Biochemist: This site on the antitermination protein NusG mixes charged side chains with small hydrophobic patches and exposed backbone. How does an antibody Fv cover such a surface without burying polar groups that lack partners?

The target sequence is: MSYFAVQVKTGREEIFLKSAKKVLDSKDVTFLWPRKNLRIRRRGKWQDKVASVYPGYIFLETQKIDNDLYWALRKTQGFYRFLRDNQNIEPLSKNDEEILKHFISCGEIIEKSRVAFDENDRIHIISGPLKGLEGLIVKVNRRKGRVKIRLNLYNNTLYADLGIETVASSRDENTYNSSLNSENQK

The starting Fv is: VH: QVQLVQSGAEVKKPGASVKLSCKASGFTFTIYSISWVRQAPGQGLEWMGEIYPPIGVTNYAQKFQGRVTITADTSTSTAYMELSSLRSEDTAVYYCARIGSGGGGPFGNYLANVPDSWGQGTLVTVSS VL: DIQMTQSPSSLSASVGDKVTITCHASQGISKYLAWYQQKPGKAPKPLIYAASKLASGVPSRFSGGGSGADYTLTISSLQPEDFATYYCQQYYITRWTFGQGTKVEIK

Folding the sequences together gives this model.
């Protein structure tokens, strides 16, 4: 089995996926769409928002992209292109594949990672999707409960925000957690 | 084989304290958070708190704040829970549990942020 | 805190029956829900996580579903070893709370 990426119009991932599944009732192809849950503030109120980990990409698990699969996807609403392009379709690299499989193993929607901050304000991943991916972290937004990670896809750099919950801190733990929890009510 | 082996049953009088132990084996103790959950007779499960042993940080349920102390000794792979000012309502079975880390890689069953392995439980009876 | 309410509190069923247990959260929990099985004198055993994913070694007759604030555990064909108490648990926030339990008894 190999893993391939299809680029779709950003925001059209769900439409593409639903349409593609209707056309491709096949055991030879599995569609993969890693998603995450983020907390956002909208009109003064905190709420959860589900977003793609790789905006504008749907992944395929299959042996190969044959002619039937190629044209079926090419005609699907929201389709933009195969990677690297429609004439040079390449599977994911081993490193990209391993990261993708990690996110898929986290379930349909990647949950928040539970974190603690030590005396030096360094982040420690207690549990969750970021466990084992600490080296990919490039930015921590403690107030919004997010970390930014660096991803690669076909030698292109991508960034993704993933959710965190601060469950312990050497300083100001109770104040921070109370504020986040109070604002998430309702 | 993942195991959490807890200390034996305790009988205490109201106002006393109890300290329970939970010895871990079969996994790297410093990767996982250890949680304590209790169950009163005929009642449901109640989360008490957790510790992340590498840095010793704790998180307690509000109900137990001020009465519970959770500690860990990484040299013996043992977690402890001490509950003070005991009341008859504290009569329960006390479980320690490992919280799934989520770092199991792409080929395993993912289980993170929830108890994935439990100790056998320790009965604490508080009576006059 | 997020309160978890299970229904029913108990039920009687026969081997081979389909059993459905519901769990209602006091707010949306975005599928951060687990189910546990507990037999008398034993520690709880995880069954379901992420609302619908089976834990390792759990038979396929167990399934979970739901979204938002409302979730279900289904046993498609009850077996003798399934007579137990079942608990839901939210892990949307770390102050984890459990449902009060549903006892499944032999009819």
């Amino acid at each position: 089995m190999s893993y391939f990426a299809v680029q779709v119009k950003t925001g059209r991932e769900e439409i593409f996926l639903k349409s593609a599944k209707k056309v491709l009732d096949s055991k030879d192809v599995t569609f993969l769409w890693p998603r995450k849950n983020l907390r956002i503030r909208r009109r003064g109120k905190w709420q959860d928002k589900v977003a793609s980990v790789y905006p504008g990409y749907i992944f395929l698990e299959t042996q190969k992209i044959d002619n039937d699969l190629y044209w079926a996807l090419r005609k699907t609403q929201g389709f933009y292109r195969f990677l690297r392009d429609n004439q040079n379709i390449e599977p994911l690299s081993k490193n990209d594949e391993e990261i993708l499989k990690h996110f898929i193993s986290c379930g349909e929607i990647i949950e928040k990672s539970r974190v603690a901050f030590d005396e030096n304000d360094r982040i420690h991943i207690i549990s969750g999707p970021l466990k084992g991916l600490e080296g990919l972290i490039v930015k921590v937004n403690r107030r919004k409960g997010r970390v930014k990670i660096r991803l690669n896809l076909y030698n292109n750099t991508l960034y993704a925000d993933l959710g965190i919950e601060t469950v312990a801190s050497s300083r100001d733990e109770n104040t921070y957690n109370s504020s986040l929890n109070s604002e998430n009510q309702k | 084989q993942v195991q959490l082996v807890q200390s034996g049953a305790e009988v205490k009088k109201p106002g006393a304290s109890v300290k329970l132990s939970c010895k871990a084996s079969g996994f790297t103790f410093t990767i996982y958070s250890i949680s304590w959950v209790r169950q009163a007779p005929g009642q449901g499960l109640e989360w008490m708190g957790e510790i992340y042993p590498p840095i010793g940080v704790t998180n307690y349920a509000q109900k137990f704040q001020g009465r519970v102390t959770i500690t860990a000794d990484t040299s013996t792979s043992t977690a402890y829970m001490e509950l003070s000012s005991l009341r008859s309502e504290d009569t329960a079975v006390y479980y320690c549990a490992r919280i799934g880390s989520g770092g199991g890689g792409p080929f395993g069953n993912y289980l993170a942020n929830v108890p994935d392995s439990w100790g056998q439980g320790t009965l604490v009876t508080v009576s006059s | 805190d997020i309160q978890m309410t299970q229904s029913p509190s108990s039920l009687s069923a026969s081997v081979g029956d389909k059993v459905t247990i519901t769990c209602h959260a006091s707010q949306g929990i975005s599928k951060y829900l687990a189910w546990y099985q507990q037999k008398p004198g034993k520690a709880p055993k995880p069954l379901i996580y992420a609302a619908s994913k089976l834990a390792s070694g759990v038979p396929s007759r167990f399934s979970g579903g739901g979204s938002g604030a409302d979730y279900t555990l289904t046993i498609s064909s009850l077996q003798p070893e399934d007579f137990a108490t079942y608990y839901c648990q939210q892990y949307y926030i770390t102050r984890w709370t459990f449902g009060q339990g549903t006892k499944v008894e032999i009819k």

Structural biologist: That is the chemical problem. All the structures and binding effects here are computed, and none has been tested experimentally. Numbering runs sequentially along each chain. Antibody residues carry VH or VL, and those without a chain label belong to the target.

Biochemist: VH Ala112, in CDR-H3, only grazes Glu111 and Gly128. How would you characterise the outcome of VH Ala112Leu?

Structural biologist: Predicted binding improves, and this becomes the current lead. The leucine merely brushes Ser127, but VL Ser30, VL Tyr32 and VL Tyr91 gain packing against Asp48, Lys112 and Glu111, respectively. The benefit may be indirect, with the larger side chain helping to seat the neighbouring loops.

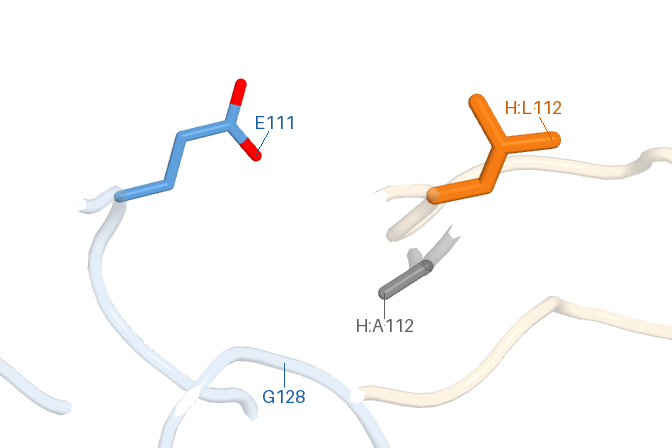
VH Ala112Leu near Glu111 and Gly128, with the old side chain gray, the new one orange and target residues blue. Here and below, any dashes link polar atoms that lie close in one sampled model; the text follows the consensus of the predictions, so the two can differ.

Biochemist: Take VH Ser101Asp, VH Leu111Ala and VL Ser30Ile together. VH Ser101 rests against Ser127 and Lys131, VH Leu111 has no persistent contact, and VL Ser30 hydrogen-bonds to Asp48. Does association weaken or strengthen?

Structural biologist: It weakens greatly in the prediction, with no reliable docking arrangement. Isoleucine cannot replace the hydroxyl's bond to Asp48, and aspartate may be costly to bury, but their effects cannot be separated.

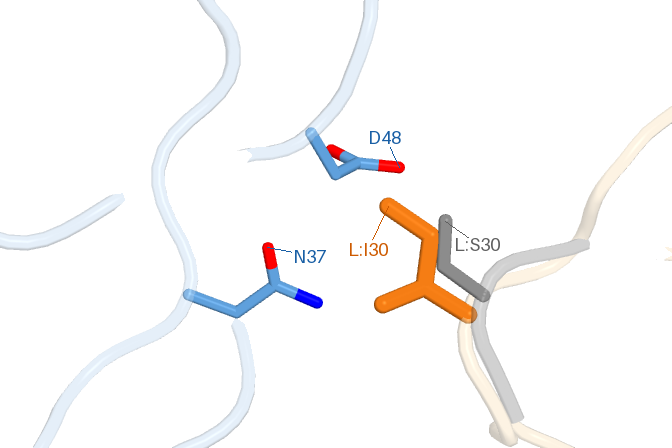
VL Ser30Ile, overlaid on the earlier pose, near Asn37 and Asp48.

Biochemist: VH Glu50 forms a salt bridge with Arg114, VH Ile55 lies against His124, and VL Ser30 still bonds to Asp48. Is a mutant with VH Glu50Gly, VH Ile55Leu and VL Ser30Asn a weaker or stronger partner?

Structural biologist: Much weaker, it appears, and the model cannot place it with confidence. Removing the arginine's counter-charge is a plausible cause, though the other mutations may contribute.

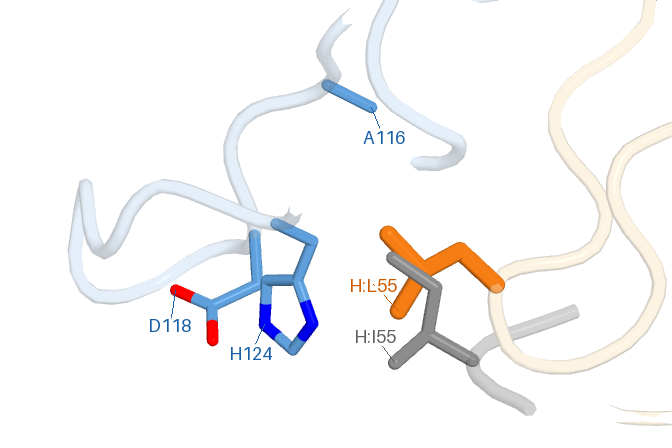
VH Ile55Leu near Ala116, Asp118 and His124.

Biochemist: VH Ile31 bonds to Lys131 through its backbone, VH Pro54 has no regular partner, and VL Lys53 skims Glu108. Are VH Ile31Asp, VH Pro54Lys and VL Lys53Arg together likely to strengthen binding?

Structural biologist: Yes, the prediction is stronger, and all three enter the current lead. The pose shifts. VH Asp31 keeps the backbone bond, VH Lys54 gains one to Ser179, and VL Arg53 lightly touches Cys106, Gly107 and Glu108. Charge complementarity near Lys131 and Glu108 may help, but no single mutation can take the credit.

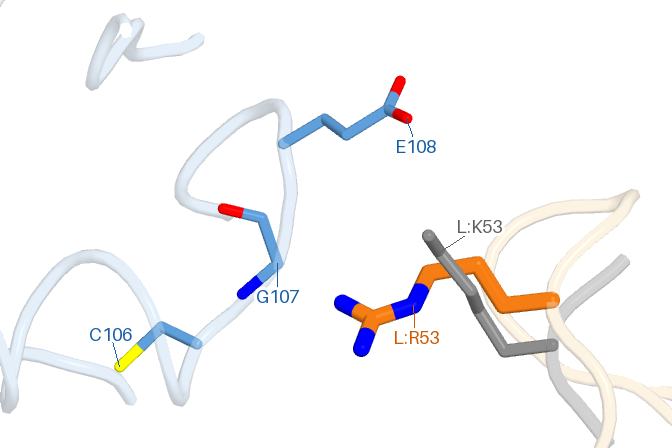
VL Lys53Arg near Cys106, Gly107 and Glu108.

Biochemist: In CDR-H3, VH Gly100 grazes Ser127 and VH Phe107 has no stable contact. VH Tyr110 covers Ser105 and Cys106 and bonds to the backbone of Cys106 and Gly107. Do VH Gly100Leu, VH Phe107Asn and VH Tyr110Ser disrupt association?

Structural biologist: Yes, severely in the model, which finds no convincing pose. Serine cannot cover the end of that helix as tyrosine does, and replacing glycine could also distort the loop.

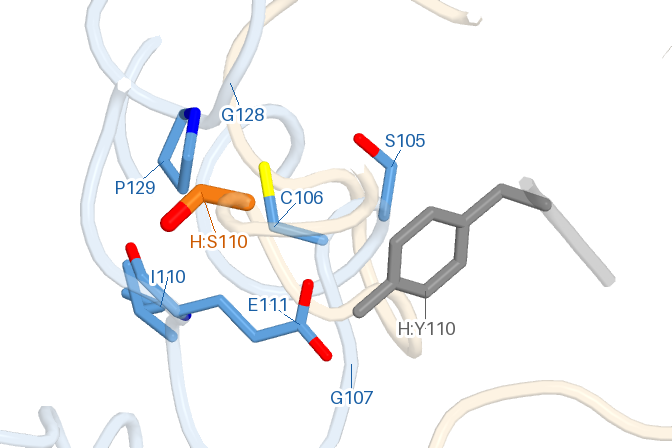
VH Tyr110Ser, overlaid on the earlier pose, near Ser105, Cys106 and Gly107.

Biochemist: VH Pro106, in the same loop, makes no lasting target contact. Does VH Pro106Ser send binding up, down or flat?

Structural biologist: Predicted binding is about flat, so the current lead stays. The serine just reaches Ser105, and VH Val57 gains packing on Ala168 and Ser170, without a clear benefit. The proline ring seems dispensable here.

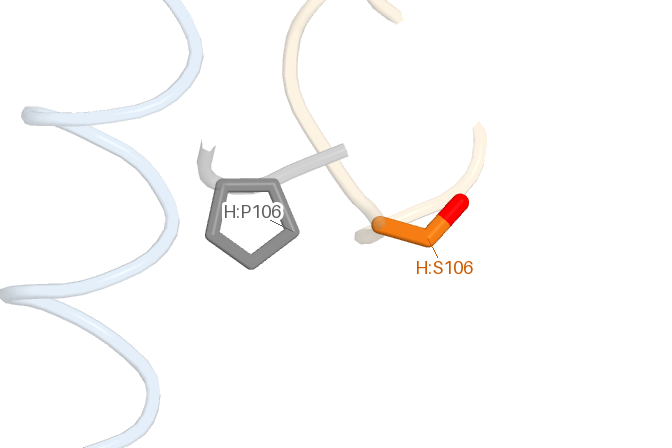
VH Pro106Ser, with the old binder overlaid on the new pose and no target residue close enough to draw.

Biochemist: Neither VH Leu111 nor VL Lys31 holds a steady contact. VL Tyr92, in CDR-L3, packs against and bonds to Asp48, while its backbone bonds to Lys112. What is the outcome of VH Leu111Ile, VL Lys31Arg and VL Tyr92Val?

Structural biologist: Improved binding is predicted, and the trio joins the current lead. VL Val92 keeps the backbone bond and now leans on Arg39, while the other two still lack steady contacts. The pose shifts: VH Val57 packs against Ala168 and Ser170, VH Asn59 bonds to the Val167 backbone, and VL Ser30 loses its packing on Asp48. The smaller valine may permit this reseating, though it is not tested alone.

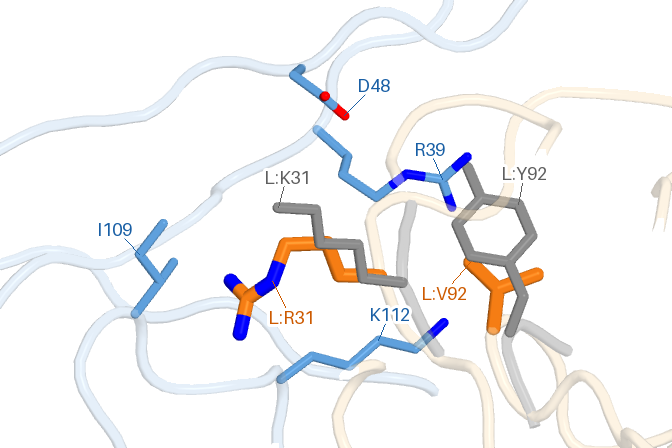
VL Tyr92Val and VL Lys31Arg near Arg39, Asp48, Ile109 and Lys112.

Biochemist: VH Tyr52 lies on Ile126 and bonds to Lys131. VL Val92 meets Arg39 and Lys112, and VL Ile93 brushes Lys112 and Glu165. Do VH Tyr52Gln, VL Val92Leu and VL Ile93Leu weaken or strengthen association?

Structural biologist: They weaken it sharply in the prediction, leaving the pose uncertain. Glutamine can hydrogen-bond but offers Ile126 no aromatic face. The two leucines could also alter CDR-L3.

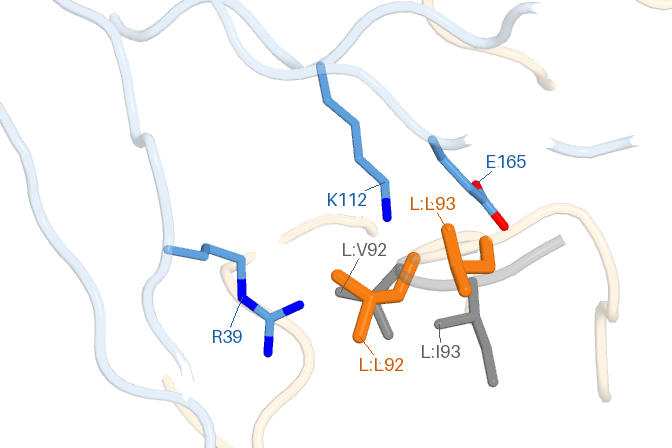
VL Val92Leu and VL Ile93Leu, overlaid on the earlier pose, near Arg39, Lys112 and Glu165.

Biochemist: VH Thr58 grazes Ala168, VH Gly100 grazes Ser127, and VL Arg31 has no fixed partner. Do VH Thr58Ile, VH Gly100Ser and VL Arg31Pro make a weaker or stronger binder?

Structural biologist: A far weaker one is predicted, with no dependable pose. Such sparse contacts do not explain it. Losing a glycine or adding a proline may change loop shape.

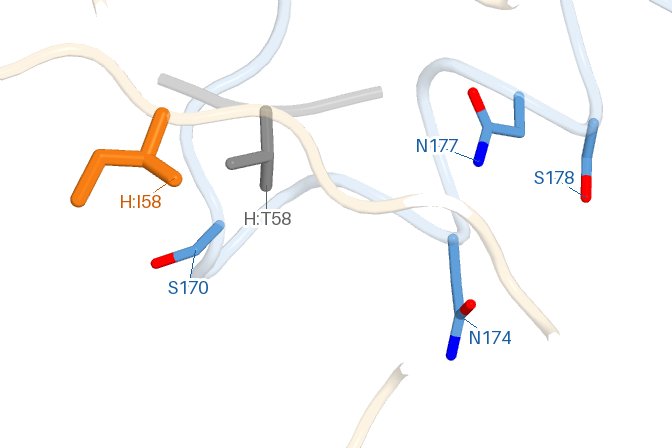
VH Thr58Ile near Ser170, Asn174, Asn177 and Ser178.

Biochemist: VH Phe107 now packs against Lys101 and Ile104, VL Arg31 remains unengaged, and VL Val92 meets Arg39 and Lys112. Are VH Phe107Ser, VL Arg31Phe and VL Val92Glu likely to strengthen binding?

Structural biologist: No, they probably weaken it greatly. VL Glu92 keeps the backbone bond and adds a salt bridge to Lys112, but neither VH Ser107 nor VL Phe31 holds a contact. VH Gly108 and VH Tyr110 lose their backbone bonds to Ser105, and VL Ser30 loses its bond to Arg39. The new ion pair apparently cannot offset those losses.

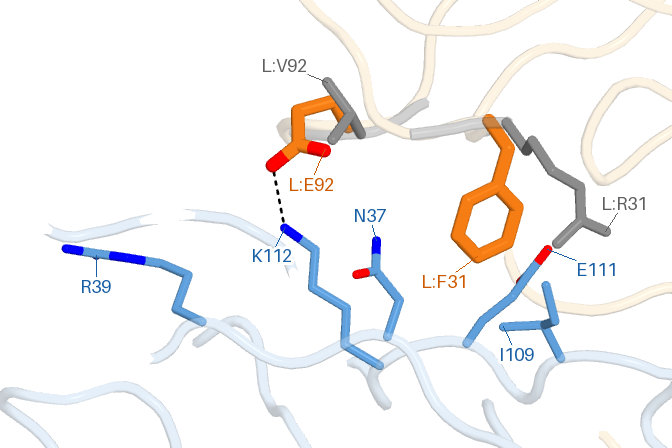
VL Val92Glu and VL Arg31Phe near Asn37, Arg39, Glu111 and Lys112.

Biochemist: VH Asn113 bonds to Glu111, Ser127 and the backbones of Lys112 and Gly128, and rests against Arg114. VH Tyr52 contacts Ile126 and Lys131, and the VL Gly28 backbone bonds to Arg39. Do VH Tyr52Gln, VH Asn113Leu and VL Gly28Tyr disrupt association?

Structural biologist: Yes, heavy disruption is predicted, and no trustworthy pose emerges. Leucine resembles asparagine in size but would leave its polar partners unsatisfied. VH Tyr52Gln also recurs, so the blame cannot be assigned.

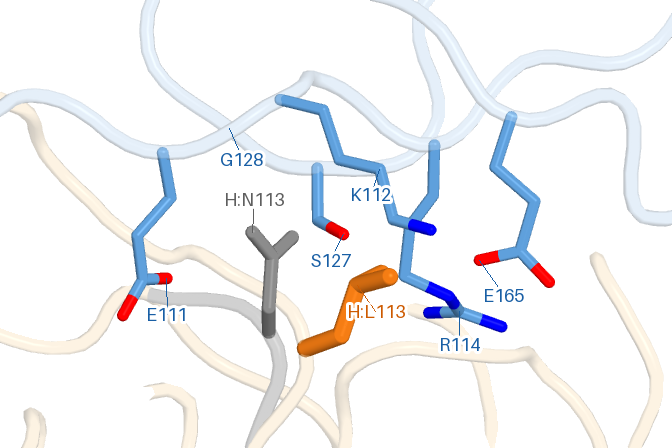
VH Asn113Leu, overlaid on the earlier pose, near Glu111, Lys112, Ser127 and Gly128.

Biochemist: VH Ser101 sits against Ser127 and shares a backbone hydrogen bond with Gly128. Up, down or flat for VH Ser101Tyr?

Structural biologist: Down, in the prediction. The tyrosine finds no steady contact. VH Ile111 takes up contacts with His102, Ser105 and Cys106, while VH Gly108 and VH Tyr110 lose their bonds to Ser105. The bulky ring seems to rearrange CDR-H3 unfavorably.

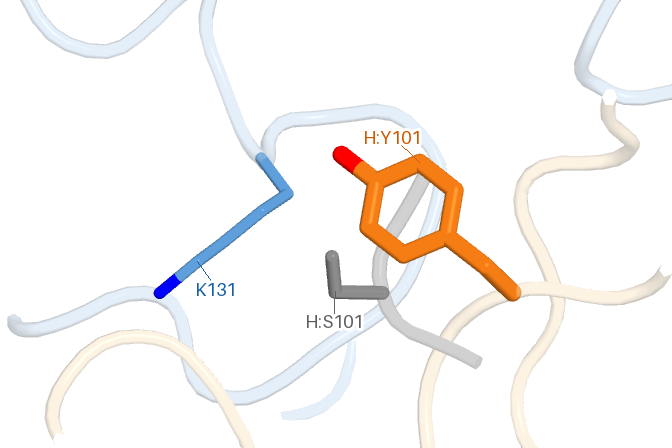
VH Ser101Tyr near Lys131, with the old binder overlaid on the new pose.

Biochemist: VH Val57 lies against Ala168 and Ser170, VH Thr58 skims Ala168, and VL Arg31 has no steady partner. How would you characterise VH Val57Thr, VH Thr58Ile and VL Arg31Lys together?

Structural biologist: Predicted binding is greatly impaired. VH Thr57 packs on Ala116 and Ala168, VH Ile58 brushes Ala168 and Ser169, and VL Lys31 stays unengaged. The pose shifts, and CDR-H3 loses backbone bonds to Ser105. Earlier leads tolerate that lysine, so the CDR-H2 mutations are likelier causes.

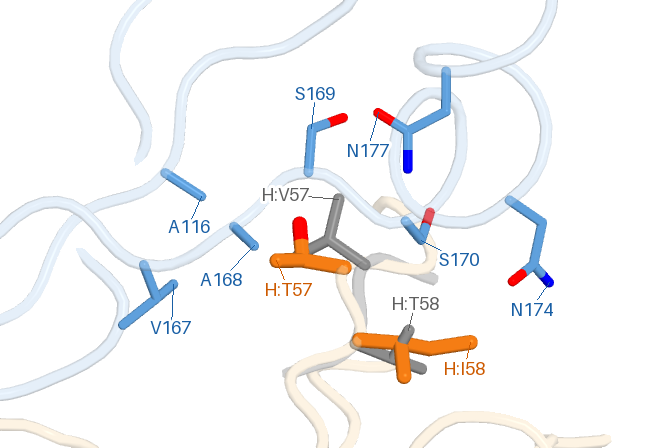
VH Val57Thr and VH Thr58Ile near Ala116, Ala168, Ser169 and Ser170.

Biochemist: VL Thr94 bonds to Arg114 and Glu165 and touches Val167. VH Tyr52 covers Ile126, and VH Val57 meets Ala168 and Ser170. Do VH Tyr52Asn, VH Val57Lys and VL Thr94Ala weaken or strengthen association?

Structural biologist: They weaken it drastically in the model, and no pose is credible. The mutant gives up an aromatic ring and a bonding hydroxyl and puts a charge at a packing position. Any of these could matter.

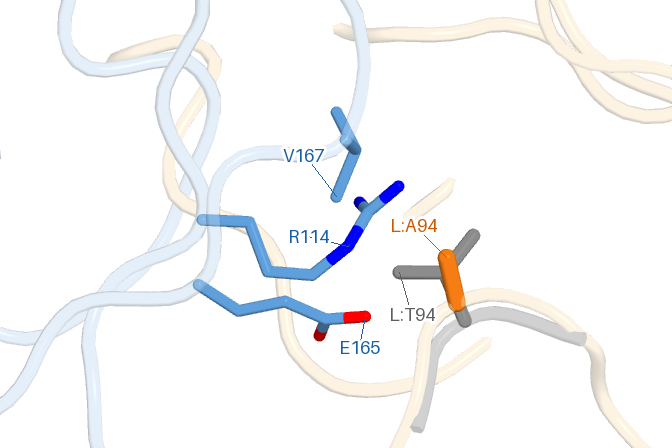
VL Thr94Ala, overlaid on the earlier pose, near Arg114, Glu165 and Val167.

Biochemist: VH Leu112 now nestles against Cys106, Gly128 and Pro129. VH Thr58 grazes Ala168, and VL Tyr91 packs on and bonds to Glu111. Is a mutant with VH Thr58Arg, VH Leu112Tyr and VL Tyr91Trp a weaker or stronger partner?

Structural biologist: Weaker, it appears. VH Arg58 gains a backbone bond to Ser169 and VL Trp91 retains the Glu111 contacts, but VH Tyr112 packs on Cys106 and Gly107, leaving Gly128 and Pro129. The pose shifts, and VH Asn59 loses its bond to Val167. Tyrosine may fit this recess less well than leucine.

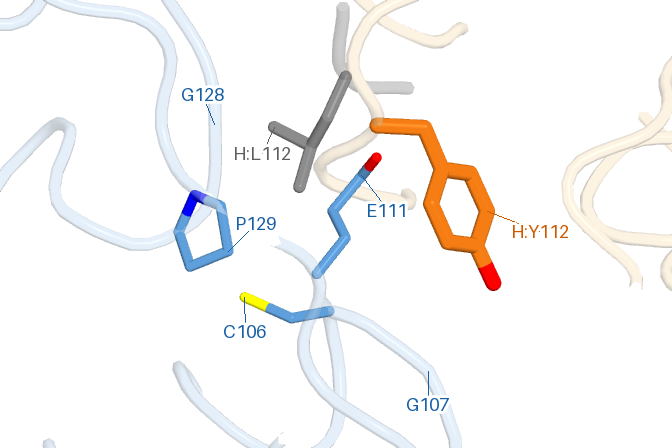
VH Leu112Tyr near Cys106, Gly107, Gly128 and Pro129.

Biochemist: VH Gly56 has no stable contact, VH Gly102 brushes Gly128 and Lys131, and VL Thr94 engages Arg114, Glu165 and Val167. Are VH Gly56Leu, VH Gly102Leu and VL Thr94Gly likely to strengthen binding?

Structural biologist: No, a large loss is predicted. Neither leucine finds a lasting contact, and VL Gly94 keeps only its backbone bond to Glu165. VH Ser101 lets go of Ser127 and Gly128, and VH Gly108 of Ser105. Altered loop geometry probably compounds the loss of the threonine side chain.

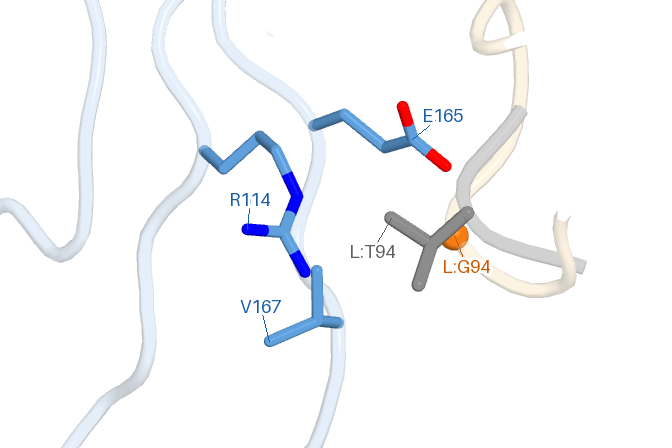
VL Thr94Gly near Arg114, Glu165 and Val167.

Biochemist: VH Asn113 bonds to Glu111, Lys112, Ser127 and Gly128. Does VH Asn113His alone disrupt association?

Structural biologist: Yes, the predicted disruption is severe, with no well-defined pose. Histidine is polar, but its ring probably cannot reproduce the amide's bonding geometry. Since leucine also features in a much weaker mutant, this pocket seems to demand both shape and polarity.

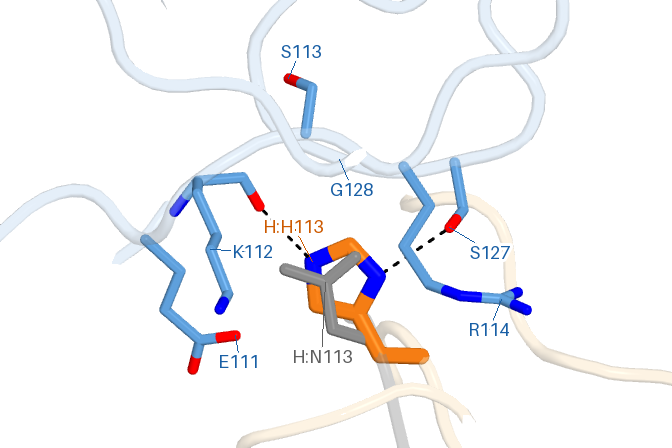
VH Asn113His near Glu111, Lys112, Arg114, Ser127 and Gly128.

Biochemist: Which design comes out best overall?

Structural biologist: The current lead, carrying VH Ile31Asp, VH Pro54Lys, VH Leu111Ile, VH Ala112Leu, VL Lys31Arg, VL Lys53Arg and VL Tyr92Val. It is predicted to bind far better than the starting Fv, with a confidently modelled interface.

Its sequence is: VH: QVQLVQSGAEVKKPGASVKLSCKASGFTFTDYSISWVRQAPGQGLEWMGEIYPKIGVTNYAQKFQGRVTITADTSTSTAYMELSSLRSEDTAVYYCARIGSGGGGPFGNYILNVPDSWGQGTLVTVSS VL: DIQMTQSPSSLSASVGDKVTITCHASQGISRYLAWYQQKPGKAPKPLIYAASRLASGVPSRFSGGGSGADYTLTISSLQPEDFATYYCQQYVITRWTFGQGTKVEIK

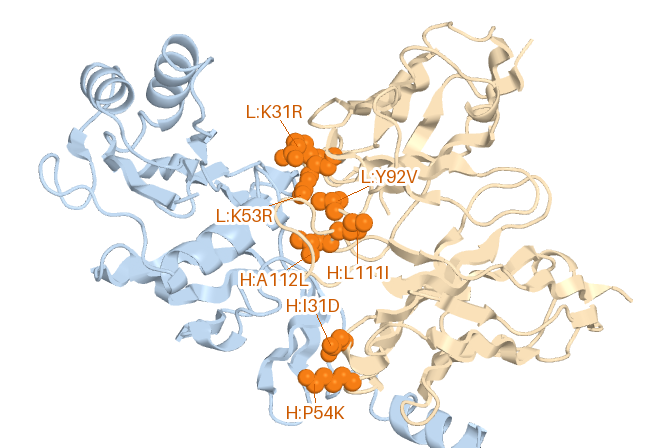
The final complex, with the target pale blue, the binder pale orange and side chains that differ from the start as orange spheres.

Biochemist: What does this target want from a binder?

Structural biologist: The predictions favor a polar centre flanked by close packing. Single mutations give the clearest evidence: asparagine at VH 113 for the pocket between Glu111 and Gly128, a small serine at VH 101 beside Ser127, and leucine over alanine at VH 112, which ends up against Cys106 and Pro129.

Contacts and combined mutations suggest the rest. Arg114 pairs with an acid at VH 50 and a threonine at VL 94, which also bonds to Glu165. Aromatic rings suit VH 52 on Ile126 and VH 107 and VH 110 along the helix containing Ser105. Compact valines suit VH 57 and VL 92, and hydroxyls at VL 30 and VL 91 serve Asp48 and Glu111.

The predictions argue against adding bulk at VH 101 or VH 113 and, less directly, against replacing loop glycines or trading CDR-H3's backbone bonds to Ser105 for a new contact elsewhere.